# Substitutions in a minibinder against phosphinothricin acetyltransferase

Our target was a bacterial phosphinothricin acetyltransferase.

Target sequence: MNSIINVRNANEADLPAILHIYNDAILNTTAVYSEQPHTPEMRQAWYQDRIDNGFPVLVAETGGKIAGFCTYGHFRIWPCYRYTVEHSVYIDPVFQGQGISKLLLRPLIDIARKNGIHAVIAGIDSENQISYHLHQSLGFRQVAHFKEVGFKFNRWLDLLFMQLLLEEQN

Starting minibinder, 82 residues: MTLMEELLEVLATSKTIDELLRRLERVLKSFGYFVRIFRLSKNEAVILARNRAGEALRLEVKYDEEKGELHVVVFDVSMYNN

Predicted structure:
Amino acid sequence: MNSIINVRNANEADLPAILHIYNDAILNTTAVYSEQPHTPEMRQAWYQDRIDNGFPVLVAETGGKIAGFCTYGHFRIWPCYRYTVEHSVYIDPVFQGQGISKLLLRPLIDIARKNGIHAVIAGIDSENQISYHLHQSLGFRQVAHFKEVGFKFNRWLDLLFMQLLLEEQN
Amino acid sequence: MTLMEELLEVLATSKTIDELLRRLERVLKSFGYFVRIFRLSKNEAVILARNRAGEALRLEVKYDEEKGELHVVVFDVSMYNN
Repeated sequence: MNSIINVRNANEADLPAILHIYNDAILNTTAVYSEQPHTPEMRQAWYQDRIDNGFPVLVAETGGKIAGFCTYGHFRIWPCYRYTVEHSVYIDPVFQGQGISKLLLRPLIDIARKNGIHAVIAGIDSENQISYHLHQSLGFRQVAHFKEVGFKFNRWLDLLFMQLLLEEQN
Repeated sequence: MTLMEELLEVLATSKTIDELLRRLERVLKSFGYFVRIFRLSKNEAVILARNRAGEALRLEVKYDEEKGELHVVVFDVSMYNN
């Protein structure tokens, strides 16, 4: 079947779908080290914060549905970290396994480069091999392994940090 | 109809990559875009489109010979106007 995927900036009309995807990650996965689902008000505040700071929020839309979203933001809030960001990407389970994460991350990284970002950090649960290999394919390299720093689903979780160092581009 | 609705209709009714590229170009031009097409191979092309308002799109077009399917990814690349 022929397909079209539209990768674009998010807008406020996308927030219910973004919330649904994020809450699924909270409740059913280790992609988010949190247990309480967010409210629409929390997601609206999150979106406004991204806009106020000039951080991109991208969505992938197909068949009239939002298949996934990604963003980056502060790695740490102190000013000398201003050229380092941490990114996140989330895919609706219905759309997983279609390469949508890469379609979102490629333009996100291009935006980071254009904005003068030097380093992009990803926090990845150690058991998520699919995400690990995806990030490797985009040039990320593992730089840290924090043992048993998360606790979810009644078990301890190891967190990997992967890093992409960006070069200036035209 | 919106641009995306017209692109979807063209995709759904096109059978070859050559037909699809011609029709995508026609639709994009009708919405005021200046269009450049770069054919990468028999089965792959990139379309760059920009209008006077500073909106810019990149379309990655692929034909999957095994499945006989056309696939398009549209990237909005106008996020920064400075």

All structures and binding outcomes here were predicted by computation, not measured in a laboratory.

## L8A

After L8A, the predicted interface was more stable than that of the starting design. In the binder's first helix, leucine had rested against target I4, whereas alanine only grazed it, and binder V74 also lost its contact with target N6. Losing contacts did not explain the gain. This candidate became the reference, the best design so far, on which the next was built and against which it was judged.

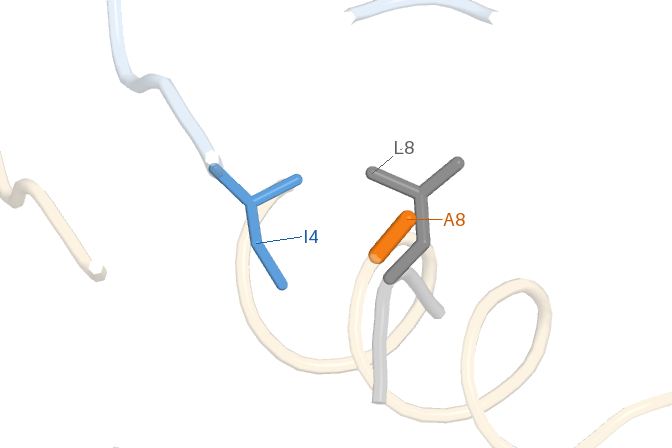
L8A beside target I4, with the old side chain in gray, the new one in orange and target residues in blue. Dashes in these pictures mark polar contacts in a single prediction; the discussion ignores those that don't recur across predictions.

## L11V/M79I

In the L11V/M79I candidate, the binder's modelled hold was stronger. V11, in the first helix, kept leucine's contacts with target N2, S3 and I4. In the third helix, M79 had leaned on target N9, while I79 also reached R8, L58, P107 and I111. Binder S14 and L70 gained contacts with target N2, although V73 lost target I5.

Branched, nonpolar isoleucine may have suited that partly hydrophobic patch, but we could not credit either substitution alone. Both were carried forward.

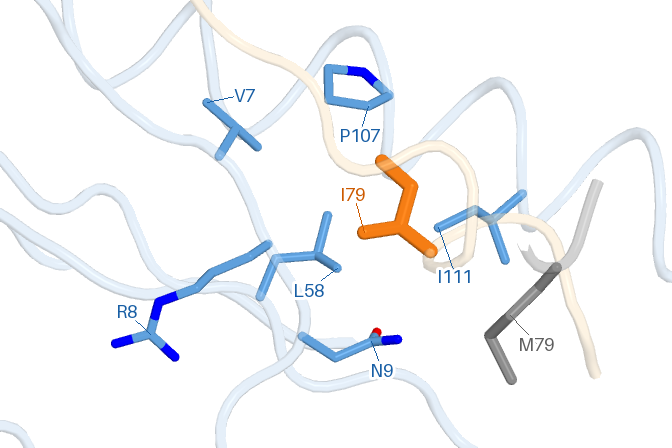
M79I, with the old binder laid onto the new pose, among target V7, R8, N9, L58, P107 and I111.

## E69R/S78A

The E69R/S78A candidate was predicted to bind about as well as the reference, which stayed in place. On the fourth strand, arginine still lay against target M1 but lacked glutamate's hydrogen bond to its backbone. In the third helix, position 78 bonded to target N9 through its own backbone, which alanine could do as well as serine.

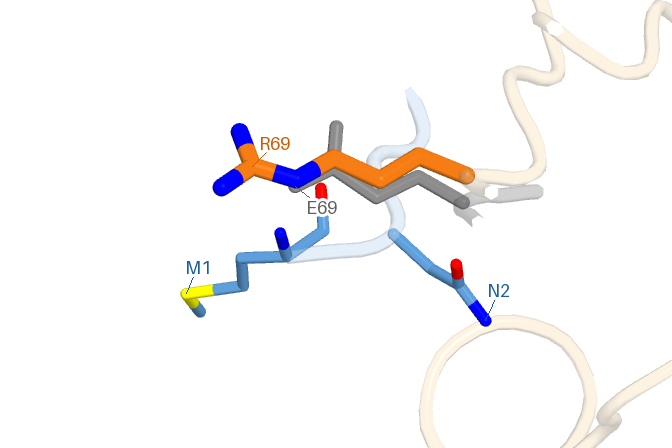
E69R with target M1 and N2.

## L70Y/Y80F

With L70Y/Y80F, the computed interface was less stable, and neither substitution was kept. Y70 preserved the fourth strand's contacts with target N2 and S3. F80, in the third helix, retained target I111 and K114 and added P107 and D110. The contacts therefore offered no clear explanation, and we could not separate the added bulk at 70 from the missing hydroxyl at 80.

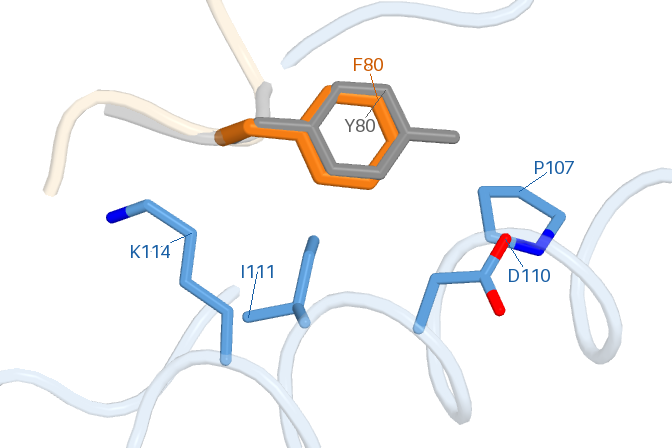
Y80F with target P107, D110, I111 and K114.

## F75P/N82G

In the F75P/N82G candidate, the predicted hold was far weaker, so the reference stood. F75, on the fourth strand, had covered target V7 and P107; proline merely brushed V7. At the binder's tail, glycine gave up a faint contact with target N115. Proline was the likelier culprit, since it removed a large hydrophobic ring and generally fits poorly in strands, but it was never tested alone.

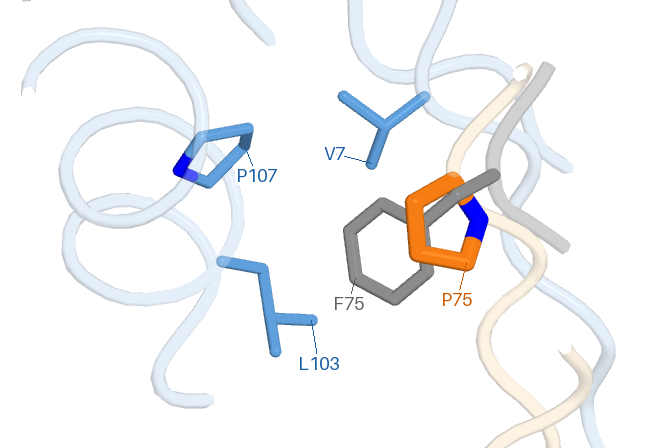
F75P with target V7, L103 and P107.

## A12Q/I79F

The A12Q/I79F candidate was expected to bind about as well as the reference and was not adopted. Position 12, in the first helix, only skimmed target N2 either way. Of isoleucine's target partners, F79 kept just I111. Elsewhere, binder F75 gained target L103, V11 lost its packing against target N2, and binder R58 neared the similarly charged target R106. The even result suggested that isoleucine's wide reach was dispensable, unless other changes compensated.

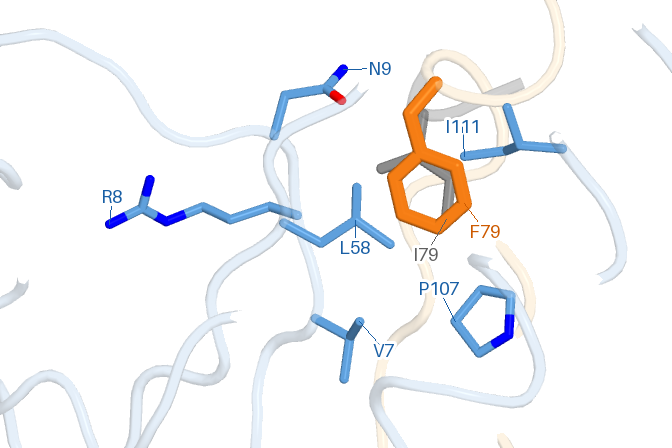
I79F among target V7, R8, N9, L58, P107 and I111.

## H71N

After H71N, the modelled interface was about as stable as before, and the reference kept histidine. Both residues hydrogen-bonded from the fourth strand to target S3, so a smaller polar side chain apparently did the same job.

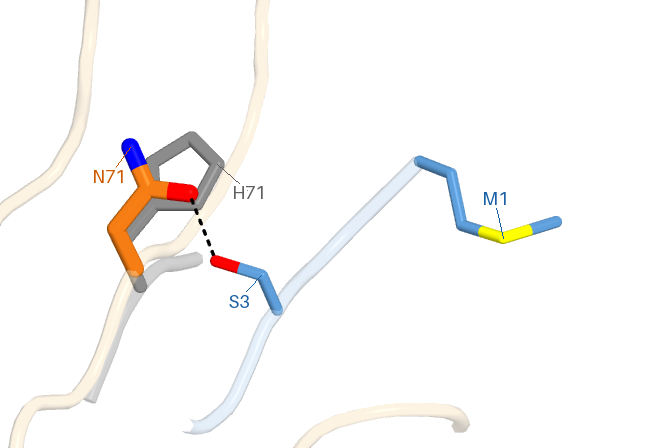
H71N with target M1 and S3.

## V77L

With V77L, the binder's computed hold was stronger. Neither valine nor leucine at this third-helix position made lasting contact with the target, so the interface gave us no direct reason. Leucine favors helices more than valine does and may have steadied the segment carrying binder I79 and Y80. The substitution joined the reference.

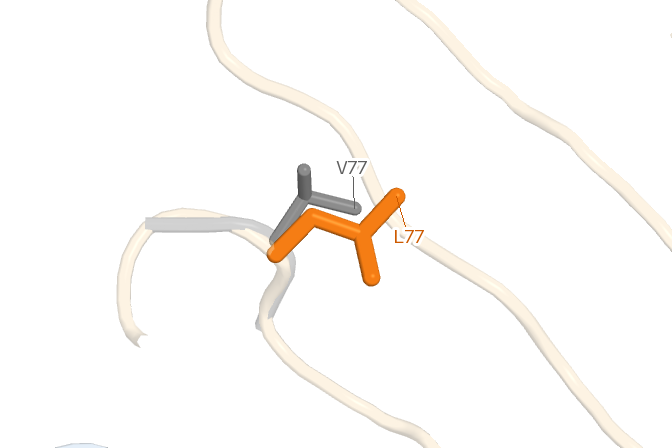
V77L, with no target residue near enough to be drawn.

## A8E

The A8E candidate was predicted to bind about as well as the reference, and alanine stayed. Glutamate reached from the first helix to lie against target I4, as leucine once had. Neither longer side chain outperformed alanine, suggesting that touching I4 from this position added little.

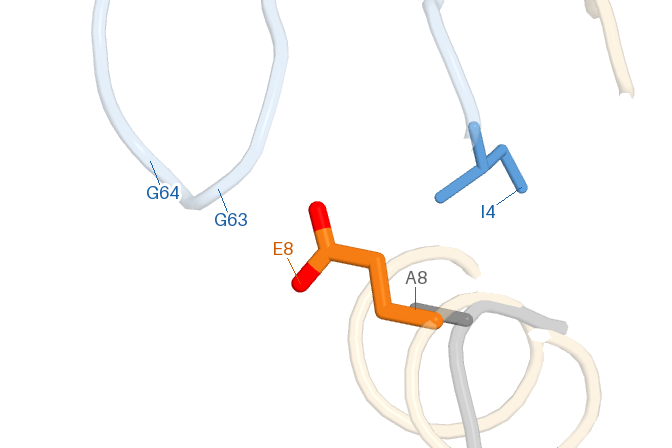
A8E with target I4, G63 and G64.

## L7R

After L7R, the predicted interface was far less stable, and the candidate was dropped. L7, in the first helix, had only grazed target I4, yet with arginine the binder could not be placed reliably on the target. That left no new contacts to interpret. Perhaps a long, charged side chain disrupted hydrophobic packing that positioned the helix.

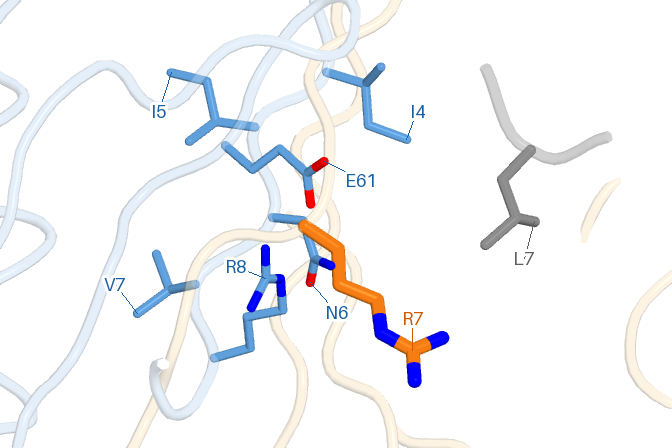
L7R laid onto the earlier design's pose, with target I4, I5, N6, V7, R8 and E61.

## N82Q

In the N82Q candidate, the modelled hold was essentially unchanged, and so was the reference. The longer amide at the binder's tail brushed target N9 and P56 as well as N115, while binder L70 stopped packing against target N2. Such glancing contacts from a chain end probably mattered little.

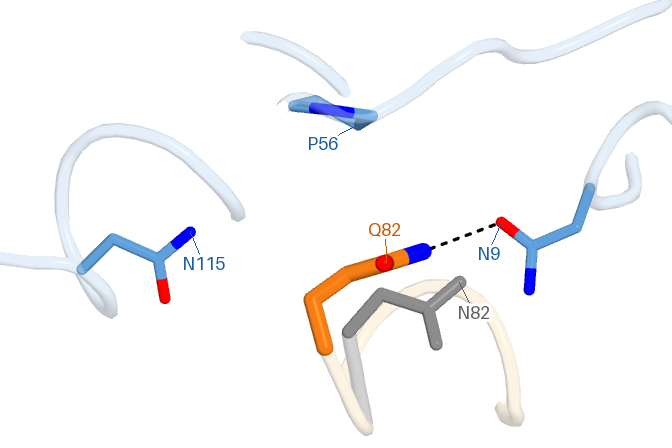
N82Q with target N9, P56 and N115.

## L3V

The L3V candidate was computed to bind about as well as the reference and was not retained. Near the start of the first helix, neither side chain engaged the target steadily, which fit the neutral result.

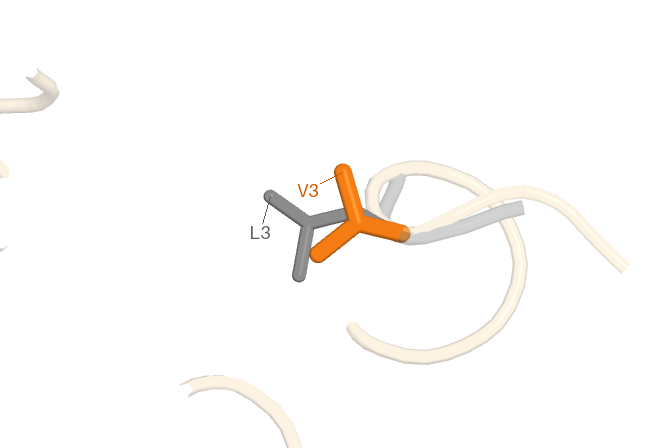
L3V, with no target residue close enough to show.

## V74G

With V74G, the modelled interface was less stable, so valine remained. Glycine preserved the fourth strand's backbone hydrogen bonds to target I5 and V7, but had no side chain to set against target I4. Binder M4 lost contact with that isoleucine too. Backbone pairing thus seemed to benefit from hydrophobic cover, and glycine's flexibility may also have loosened the strand.

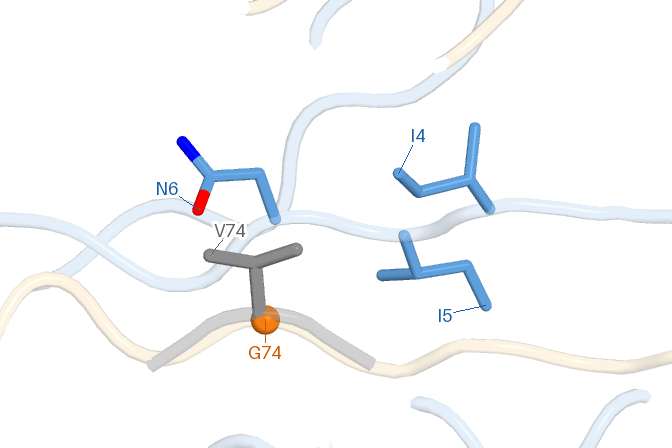
V74G with target I4, I5 and N6.

## S14I

In the S14I candidate, the expected hold was about the same, and the reference kept serine. This loop residue hydrogen-bonded to target N2 through its backbone, so the bond survived a very different side chain. Binder L70 lost its packing against N2 at no evident cost.

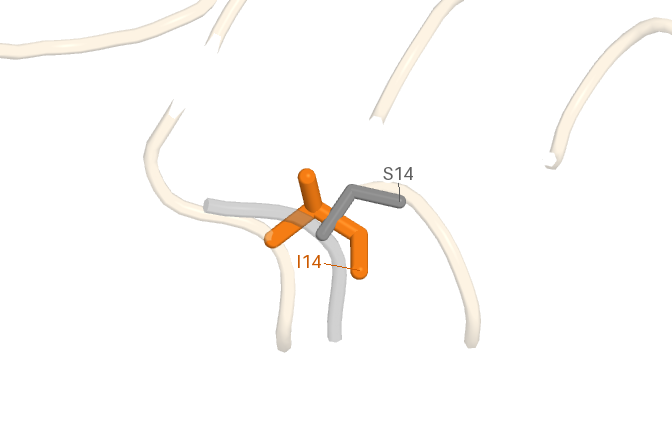
S14I, shown without target residues because none lay close enough.

## V11Y/L70S

The V11Y/L70S candidate was predicted to bind far worse and was set aside. In the first helix, tyrosine still lay against target N2, S3 and I4, but the backbone hydrogen bonds from binder positions 11 and 14 to N2 disappeared. On the fourth strand, serine scarcely reached N2 and lost leucine's backbone bonds to N2 and S3.

A bulky ring at 11, a small polar residue at 70, or both may have unseated the target's N-terminus. Side-chain substitutions, in other words, could cost backbone bonds.

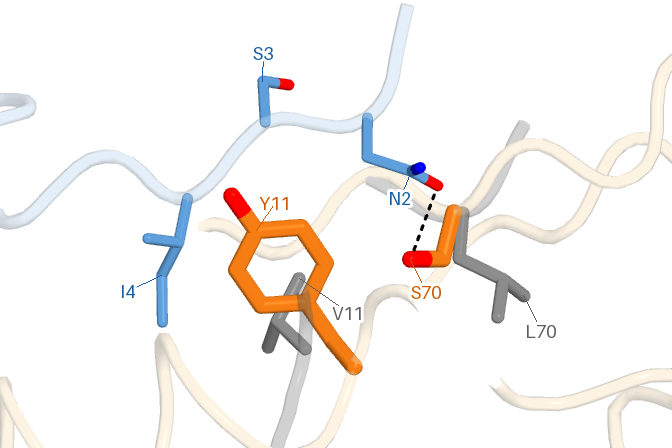
V11Y/L70S with target N2, S3 and I4.

## F31H

After F31H, the computed interface was about as stable as before, and the substitution was not kept. Neither ring at this second-helix position made sustained contact with the target, which probably explained the tolerance.

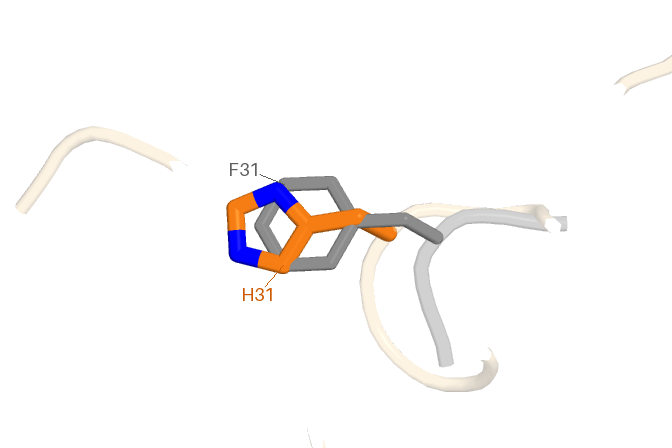
F31H, with no target residue within drawing range.

## L8A/L11V/V77L/M79I

The best design overall combined L8A/L11V/V77L/M79I. It ranked far above the start in predicted binding, and its interface was modelled with confidence.

Final sequence: MTLMEELAEVVATSKTIDELLRRLERVLKSFGYFVRIFRLSKNEAVILARNRAGEALRLEVKYDEEKGELHVVVFDLSIYNN

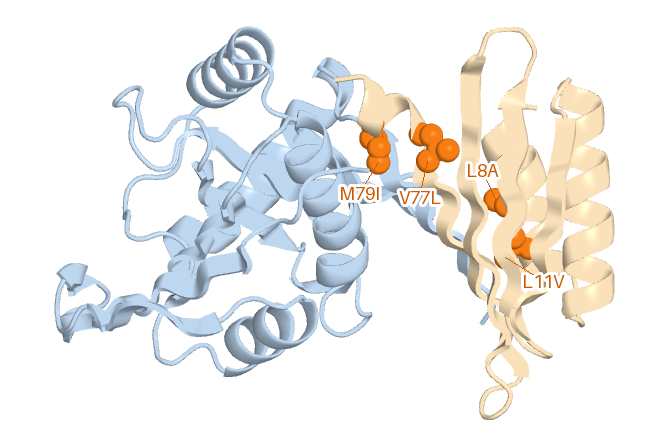
The whole final complex, with the target in pale blue, the binder in pale orange and the side chains of L8A/L11V/V77L/M79I as orange spheres.

So what did this target want? The predictions favored a binder strand pairing through the backbones of positions 70, 72, 74 and 76 with target S3, I5 and V7. Hydrophobic side chains covered that pairing: binder M4, V11, V72 and V74 gathered around target I4, V73 met target L103, and F75 lay over target V7 and P107.

At one end, binder V11, S14 and L70 held target N2 by backbone bonds, with aliphatic residues favored at 11 and 70. At the other, nonpolar I79 and aromatic Y80 met target I111, and leucine was preferred to valine at nearby binder position 77. Binder position 71 accepted either polar residue tried, while E60 formed a salt bridge with target R106 whose value went untested.

The predictions argued against arginine at binder position 7 and glycine at 74, and against the pairs F75P/N82G, V11Y/L70S and L70Y/Y80F. Extra contact alone was a poor guide, since alanine sufficed at 8. They favored an intact paired strand, its hydrophobic cover and a well-seated target N-terminus.